User: The target is a Fis family regulatory protein from Clostridium, possibly just one domain of it. Its site combines helical surface with neighboring loop residues, and the binder is an antibody Fv.

Target sequence: MEVLELLELLKLVNSELEKNKSLTSIAKVLGVNESTIRKKLNKLGYKRIGNQFVLSSENTSKTTGTMSRKSTS

Starting design: VH: QVQLQESGPGLVAPSQSLSITCTVSGFSLTRYNVNWVRQPPGKGLEWLGMISVINVKKYNSALKSRLSISKDNSKSQVFLKMNSLHTDDTARYYCARRTIDGIDYWGQGTTLTVSS VL: DIVLTQSPASLSASVGETVTITCRASGNINSDLAWYQQKQGKSPQLLVYSASNLEDGVPSRFSGSGSGTQYSLKINSLQPEDFGSYYCQHLDNYPLTFGGGTKLEIK

Co-folded model of the target and the binder:
């Protein structure tokens, strides 16, 4: 799977997670188990933190005045 | 303006192979699974298989040995191949888009007749 | 593989009547069931997903219900445009099998 296809997979997975779909249900639709999705996204450098896969070297840390892991706009 | 359109040979002889192309527009094959479904004349719907966003393929258990599904994301095309055709394979063949919730858009279908 | 048994196979009813079509699964499908309407000569159209959620644009006289292995589609106050065939499909796990269909004829 090419890097561009993995980036589209990341967008799809994060979009469905934000809609409160489980990683298990997303994986079922794709015809795999959730560990397969984790492995593919981990190889791309992304880890699951809360309800999103984020780049592991890129921390969504709070800036002064930010109240949640949701980034400021 | 999501659209799926099937294109196939119409008439084939028994024992030959079927190839049908599904051309999609209004969505990307990197975002949605595509399913294949057929319907014999006057009969019900039969799920044939699917290809997922990540190229995972699943097939109807009874037909698995004769089916092959592939895609070309850059051409927005999905391909169905079926080998060793029988007269029982006469049907209308659909491609359809799958979301998590269900199959929400269907092509108009293309008719395959298997006859000597 | 999950087998879906629809009943009845065919049904006649008058405009204004209420009908119920059933779909029984050979195993638990966890409410991951869709209903489709197919008018003669046309492609199927999604009516209900996840057993009970109406697809956008579907009239509210349609409703789905059920869980586990037993599911129903109810059509209140039948209209002339409701005739056609109805199919259930499970989406719990591959293969995504269909029920045998129900042909609804309006008297």
């Amino acid at each position: 799977m090419e890097v561009l296809e993995l980036l589209e997979l990341l967008k799809l997975v994060n979009s469905e997670l934000e809609k409160n779909k489980s990683l298990t249900s997303i994986a079922k639709v794709l015809g795999v188990n959730e560990s397969t999705i984790r492995k593919k996204l981990n190889k791309l450098g992304y880890k699951r933190i809360g309800n999103q896969f984020v780049l592991s070297s890129e921390n969504t840390s709070k800036t002064t005045g930010t109240m949640s892991r949701k980034s400021t706009s | 303006q999501v659209q799926l359109q099937e294109s196939g040979p119409g008439l084939v002889a028994p024992s030959q192979s079927l190839s049908i192309t599904c051309t999609v527009s209004g969505f990307s094959l990197t975002r949605y699974n595509v399913n294949w479904v057929r319907q014999p004349p006057g009969k019900g719907l039969e799920w044939l298989g699917m290809i997922s966003v990540i190229n995972v393929k699943k097939y109807n258990s009874a037909l698995k040995s004769r089916l092959s599904i592939s895609k070309d994301n850059s051409k927005s095309q999905v391909f169905l191949k079926m080998n060793s055709l029988h007269t029982d394979d006469t049907a209308r063949y659909y491609c359809a888009r799958r979301t998590i919730d269900g199959i929400d858009y269907w092509g108009q279908g293309t008719t395959l007749t298997v006859s000597s | 593989d999950i087998v879906l048994t629809q009943s009845p196979a065919s049904l006649s009813a008058s405009v204004g009547e209420t009908v119920t079509i059933t779909c029984r699964a050979s195993g638990n499908i966890n409410s991951d069931l869709a209903w489709y309407q197919q008018k003669q000569g046309k492609s199927p159209q999604l009516l209900v997903y996840s057993a009970s959620n109406l697809e956008d644009g579907v009239p509210s006289r349609f409703s789905g219900s059920g869980s586990g292995t037993q599911y129903s589609l109810k059509i209140n106050s039948l209209q002339p445009e409701d005739f056609g065939s109805y199919y259930c499909q499970h989406l719990d796990n591959y293969p995504l099998t269909f029920g045998g269909g129900t042909k609804l004829e309006i008297k």

What does the site offer?

Model: The target's helices present hydrophobic L9, L12, V29 and L30 among charged residues such as E8, K11 and K28, while its loops contribute K21, G31 and V32. Numbering runs sequentially along each chain and follows no antibody scheme. All structures and binding effects here are model predictions, not experimental findings.

User: Each mutant is compared with the parent, meaning the best design so far. Heavy-chain K58, in CDR-H2, rests against target G31. Which direction does predicted binding move with K58Y?

Model: Downward. The tyrosine keeps the contact with target G31 and adds a hydrogen bond to its backbone, so the contacts do not explain the loss. K58 stays.

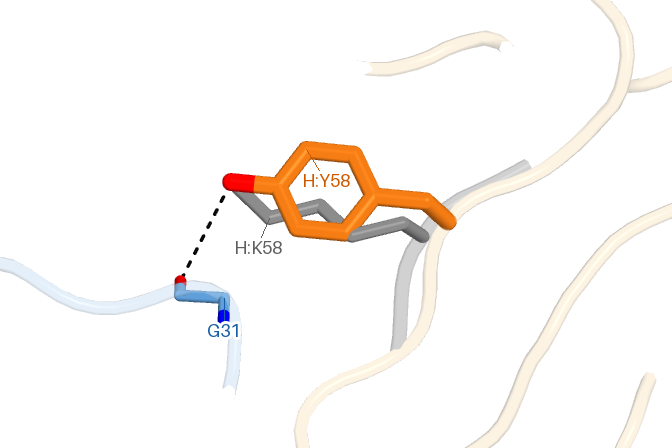
Heavy-chain K58Y beside target G31, with the old side chain in gray, the new one in orange and the target in blue. The close-ups each come from a single predicted structure, whose polar contacts are dashed; a bond that most other predictions lack is treated as absent in the text.

User: Heavy-chain V56, in the same loop, lies against target G31 and V32. Should V56P be considered a gain-of-binding edit?

Model: No, it is predicted to lose binding. Proline retains only the V32 contact, and heavy-chain V53 loses its contact with target L12. Proline's constrained backbone may reshape the loop.

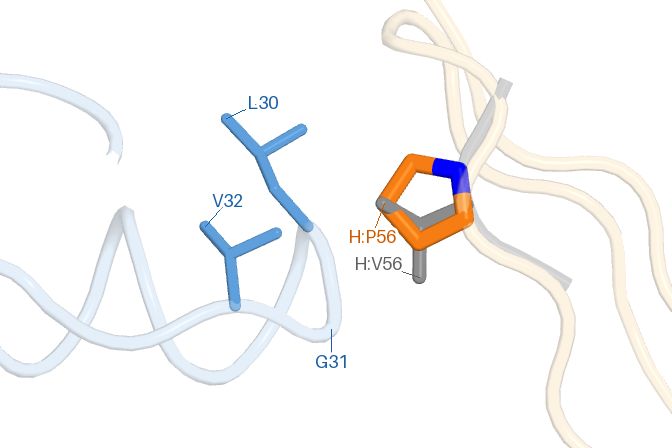
Heavy-chain V56P with target L30, G31 and V32.

User: Heavy-chain I54, also in CDR-H2, touches target L9 and V32. True or false: relative to the parent, I54L would favor binding.

Model: True, according to the prediction. Leucine keeps both contacts and also reaches target L30 and K40. It branches farther from the backbone than isoleucine, which probably suits the shape of this largely hydrophobic patch. This mutant becomes the parent.

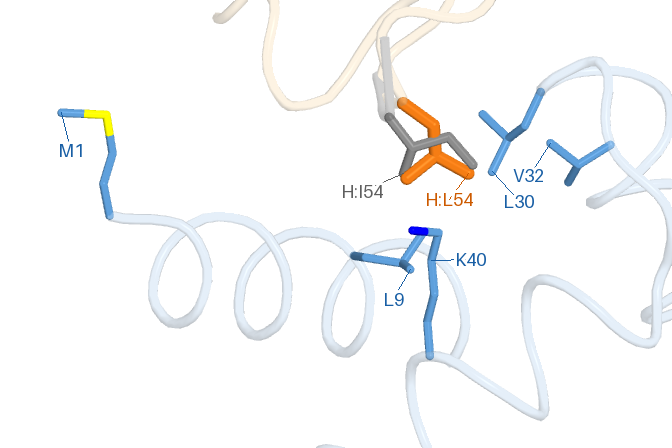
Heavy-chain I54L with target L9, L30, V32 and K40.

User: In this parent, heavy-chain R31 in CDR-H1 forms a salt bridge with target E8, leans on L12 and sits near the like charge of K11. Light-chain D92 in CDR-L3 forms a salt bridge with target K28. Does heavy-chain R31A/light-chain D92S reduce affinity?

Model: Yes, it sharply reduces predicted affinity. Alanine only grazes target L12 and serine only grazes K28, although heavy-chain T30 gains a hydrogen bond to target E8. Both salt bridges disappear, a plausible cause, but this mutant cannot divide the blame between the edits.

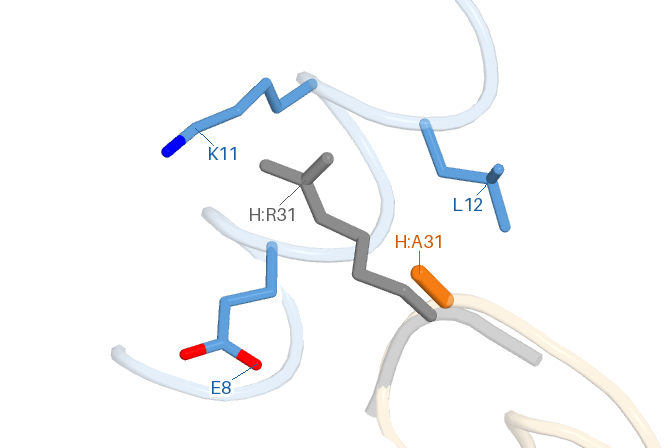
Heavy-chain R31A with target E8, K11 and L12.

User: Heavy-chain R31K swaps the arginine that meets target E8 and L12 for another positive residue. Is this mutant a poorer binder than the parent?

Model: Yes, it is modelled as a far poorer binder. Lysine makes only glancing contact with target E8 and L12, and the salt bridge is gone. Charge alone seems insufficient, so arginine's reach and flat guanidinium group probably matter.

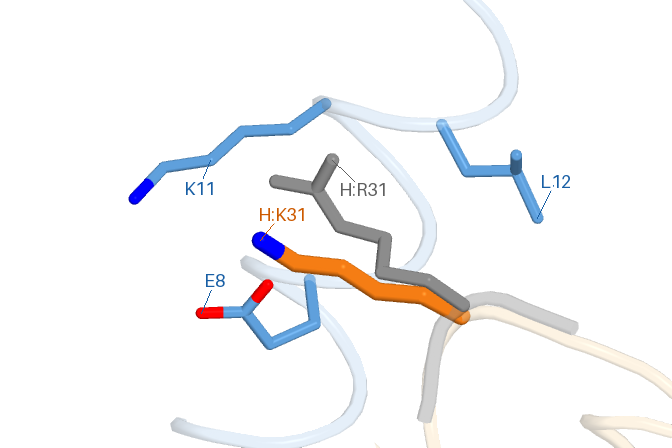
Heavy-chain R31K with target E8, K11 and L12.

User: Heavy-chain V56 now rests on target G31, which heavy-chain K58 just brushes. Assess whether V56I/K58A damages binding.

Model: It does; predicted binding suffers badly. The complex cannot be placed reliably, so there are no new contacts to interpret, and neither edit can be singled out.

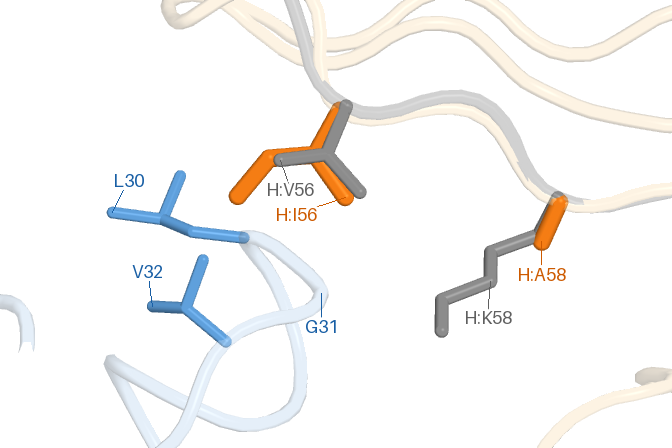
Heavy-chain V56I/K58A laid onto the parent's pose, with target L30, G31 and V32.

User: Light-chain D92 pairs its charge with target K28. Which direction does binding move with D92Y?

Model: Nowhere; predicted binding stays about flat. The salt bridge is lost, while Y92 hydrogen-bonds to target K28 through its own backbone. That suggests the charge at this position is dispensable. The parent keeps D92.

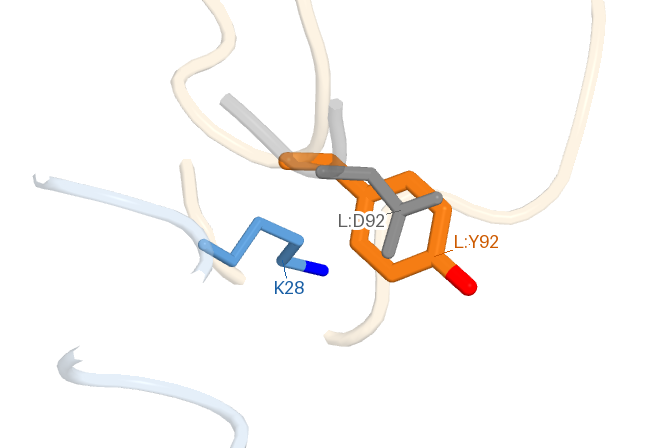
Light-chain D92Y with target K28.

User: Heavy-chain R31H puts a ring in place of the arginine that bridges to target E8 and touches L12. Should it be considered a gain-of-binding edit?

Model: No, it is predicted to lose a great deal of binding. Histidine hydrogen-bonds to target E8 and still contacts L12, but this shorter, mostly neutral side chain is apparently a poor substitute for a salt-bridging arginine.

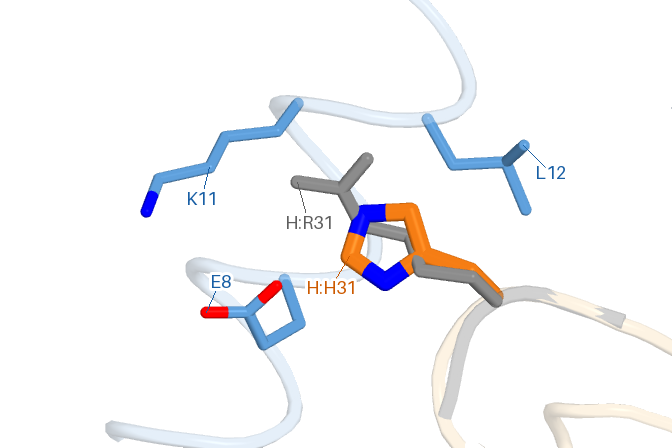
Heavy-chain R31H with target E8, K11 and L12.

User: Heavy-chain M50 in CDR-H2 lightly brushes target V29, L30 and G31, while heavy-chain R31 engages target E8 and L12. True or false: R31E/M50D would favor binding.

Model: False; it is expected to disfavor binding strongly. No dependable bound arrangement emerges. Glutamate might repel target E8, and aspartate might be costly to bury where methionine sits, but their effects are not separated.

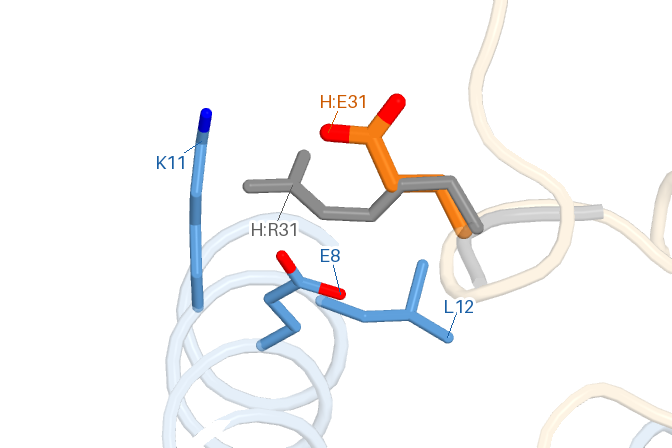
Heavy-chain R31E with target E8, K11 and L12.

User: Heavy-chain R31I replaces the arginine next to target E8, K11 and L12 with a hydrophobic residue. Does it reduce affinity?

Model: Yes, computed affinity falls steeply. Isoleucine scarcely reaches target L12 and cannot pair with E8. Any relief from removing a positive charge near target K11 seems to be outweighed.

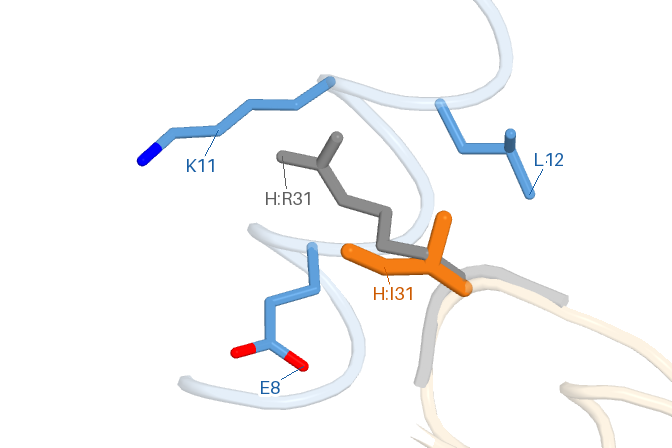
Heavy-chain R31I with target E8, K11 and L12.

User: Heavy-chain S52 in CDR-H2 sits against target L30 and hydrogen-bonds to its backbone. Is the S52V mutant a poorer binder than the parent?

Model: Yes, much poorer in the prediction, and its position on the target is uncertain. Valine removes the hydroxyl and adds bulk, so it probably forfeits the hydrogen bond and may crowd the target's backbone.

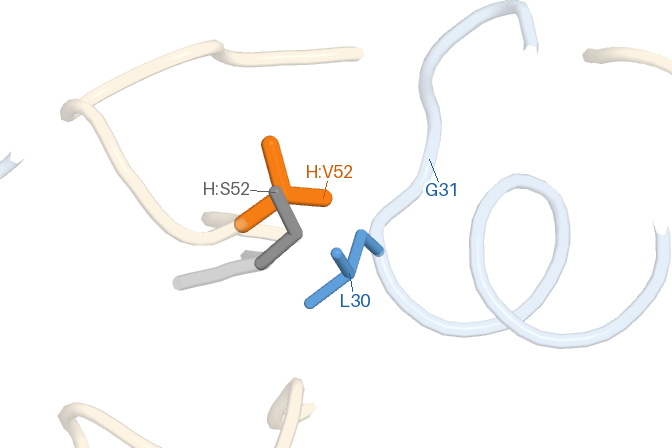
Heavy-chain S52V with target L30 and G31.

User: With heavy-chain L54 in place, heavy-chain K58 only skims target G31. Assess whether K58Y damages binding in this setting.

Model: It does; modelled binding suffers. Tyrosine settles against target G31, but heavy-chain R31 loses its salt bridge with target E8. The ring may shift how the antibody sits, which could account for its cost in both backgrounds.

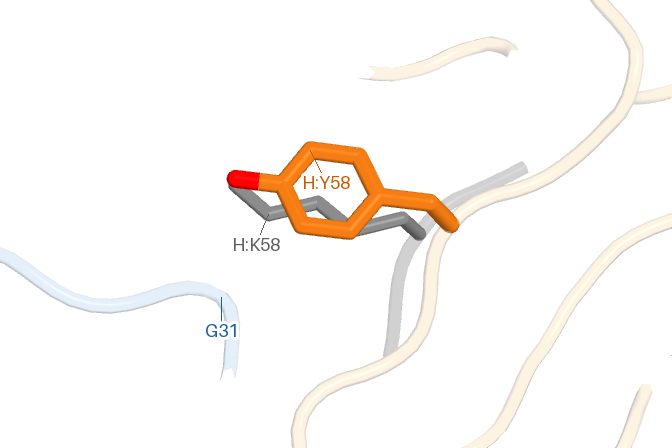
Heavy-chain K58Y with target G31.

User: Light-chain D32, in CDR-L1, has no consistent contact with the target. Which direction does binding move with D32E?

Model: Upward, in the prediction. Glutamate carries the same charge one carbon farther out, yet it has no lasting target contact either, so the contacts leave the gain unexplained. The parent now carries heavy-chain I54L and light-chain D32E.

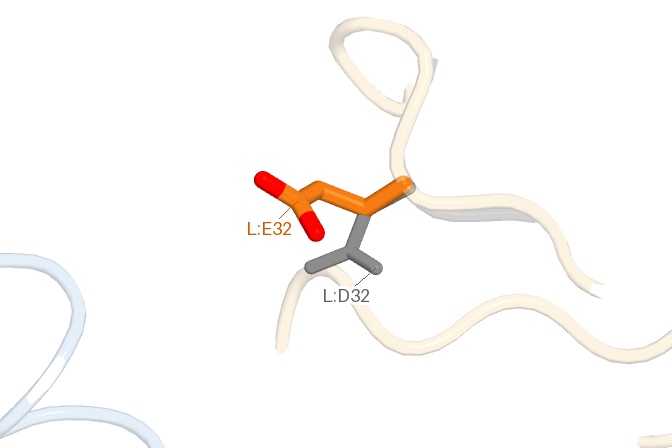
Light-chain D32E, with no target residue near enough to be drawn.

User: Heavy-chain R98 in CDR-H3 lies against target V29, and light-chain Y94 in CDR-L3 hydrogen-bonds to that residue's backbone. Should heavy-chain R98K/light-chain Y94R be considered a gain-of-binding mutant?

Model: No, it shows a large predicted loss, with no trustworthy placement on the target. Disturbing both contacts with target V29 may be responsible, though each edit's share is unknown.

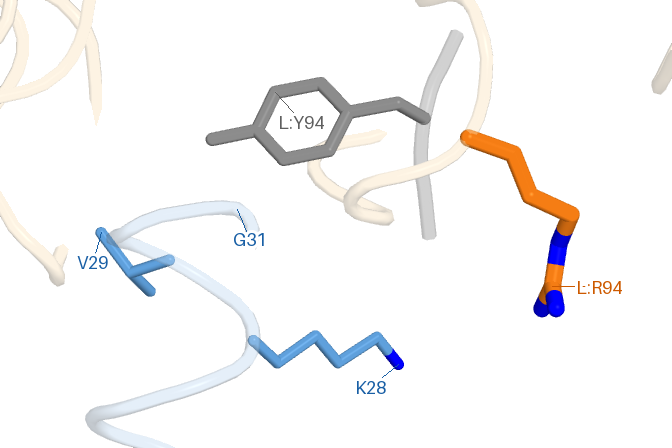
Light-chain Y94R with target K28, V29 and G31.

User: Light-chain Y94N changes only the tyrosine that bonds to the backbone of target V29. True or false: it would favor binding relative to the parent.

Model: False; it is predicted to disfavor binding. Asparagine holds no steady contact with the target. It can form hydrogen bonds, but is probably too short to span this gap.

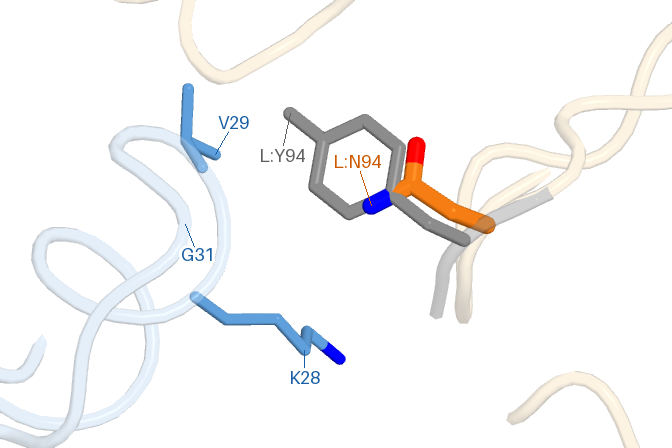
Light-chain Y94N with target K28, V29 and G31.

User: Heavy-chain T30, in CDR-H1, touches target E8. Does T30H reduce affinity?

Model: No, it leaves predicted affinity about as it is. Histidine touches target E5 as well as E8, but the added contact appears to be worth little. The parent keeps T30.

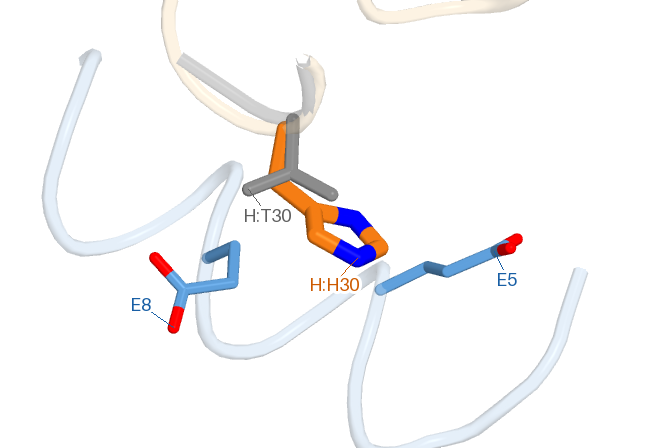
Heavy-chain T30H with target E5 and E8.

User: In the current parent, heavy-chain R31 lies along target E8, K11 and L12 and forms a salt bridge with E8. Is the R31L mutant a poorer binder?

Model: Yes, it is computed to be poorer. Leucine keeps only a contact with target E8. Losing the salt bridge and the packing against K11 and L12 is the likely cost.

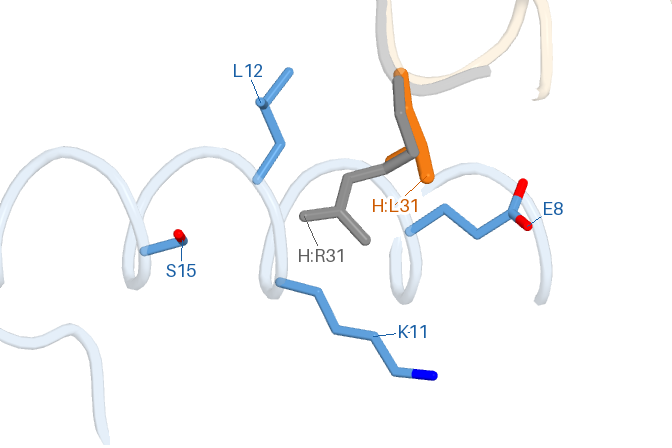
Heavy-chain R31L with target E8, K11, L12 and S15.

User: Heavy-chain R98 rests on target V29, and light-chain D92 holds target K28 through a salt bridge and a backbone hydrogen bond. Assess whether heavy-chain R98Q/light-chain D92Y damages binding.

Model: It doesn't; predicted binding improves, and both edits are kept. Glutamine just grazes target V29, Y92 retains the backbone hydrogen bond, and light-chain E32 gains a salt bridge with target K28. Removing D92 may let E32 take over as that lysine's partner. D92Y alone is neutral in a parent lacking E32, and R98Q is never tested alone, so neither edit can claim the gain.

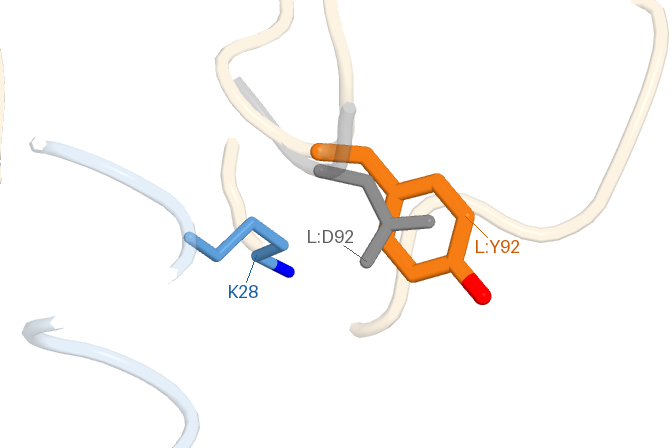
Light-chain D92Y with target K28.

User: Which design is best overall?

Model: The one combining heavy-chain I54L/R98Q with light-chain D32E/D92Y. It is predicted to bind far better than the starting design, and its interface is modelled with confidence.

Final design: VH: QVQLQESGPGLVAPSQSLSITCTVSGFSLTRYNVNWVRQPPGKGLEWLGMISVLNVKKYNSALKSRLSISKDNSKSQVFLKMNSLHTDDTARYYCARQTIDGIDYWGQGTTLTVSS VL: DIVLTQSPASLSASVGETVTITCRASGNINSELAWYQQKQGKSPQLLVYSASNLEDGVPSRFSGSGSGTQYSLKINSLQPEDFGSYYCQHLYNYPLTFGGGTKLEIK

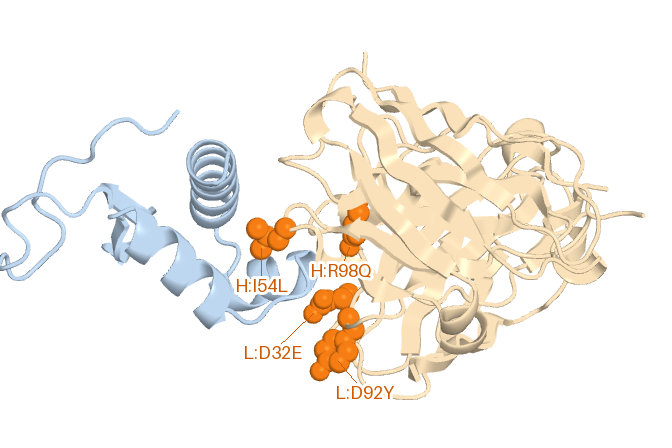
The whole final complex, with the target in pale blue, the binder in pale orange and the side chains that differ from the start as orange spheres.

User: What does this target want from a binder?

Model: The predictions favor a hydrophobic center supported by hydrogen bonds to the target's backbone. Leucine is preferred to isoleucine at heavy-chain 54, where it meets target L9, L30, V32 and K40, with heavy-chain V53 and V56 packing alongside. Small, polar heavy-chain S52 bonds to the backbone of target L30, while heavy-chain N33 and the long phenol of light-chain Y94 bond to that of V29.

Around this center, they favor charged side chains long enough to reach their partners. Heavy-chain 31 does best as arginine, pairing with target E8 and lying along K11 and L12. Light-chain 32 does better as glutamate, which pairs with target K28 in the design carrying light-chain Y92 and heavy-chain Q98. Heavy-chain D101 pairs with target K21, and heavy-chain I100 covers target E16, K21 and V29, although no mutant tests these positions, N33 or V53. Heavy-chain 30 tolerates histidine, and light-chain 92 tolerates tyrosine.

On the heavy chain, the predictions argue against replacing R31, even with lysine, and against valine at 52, proline at 56 or tyrosine at 58. On the light chain, they argue against shortening Y94 to asparagine. An extra contact is not enough by itself to improve predicted binding.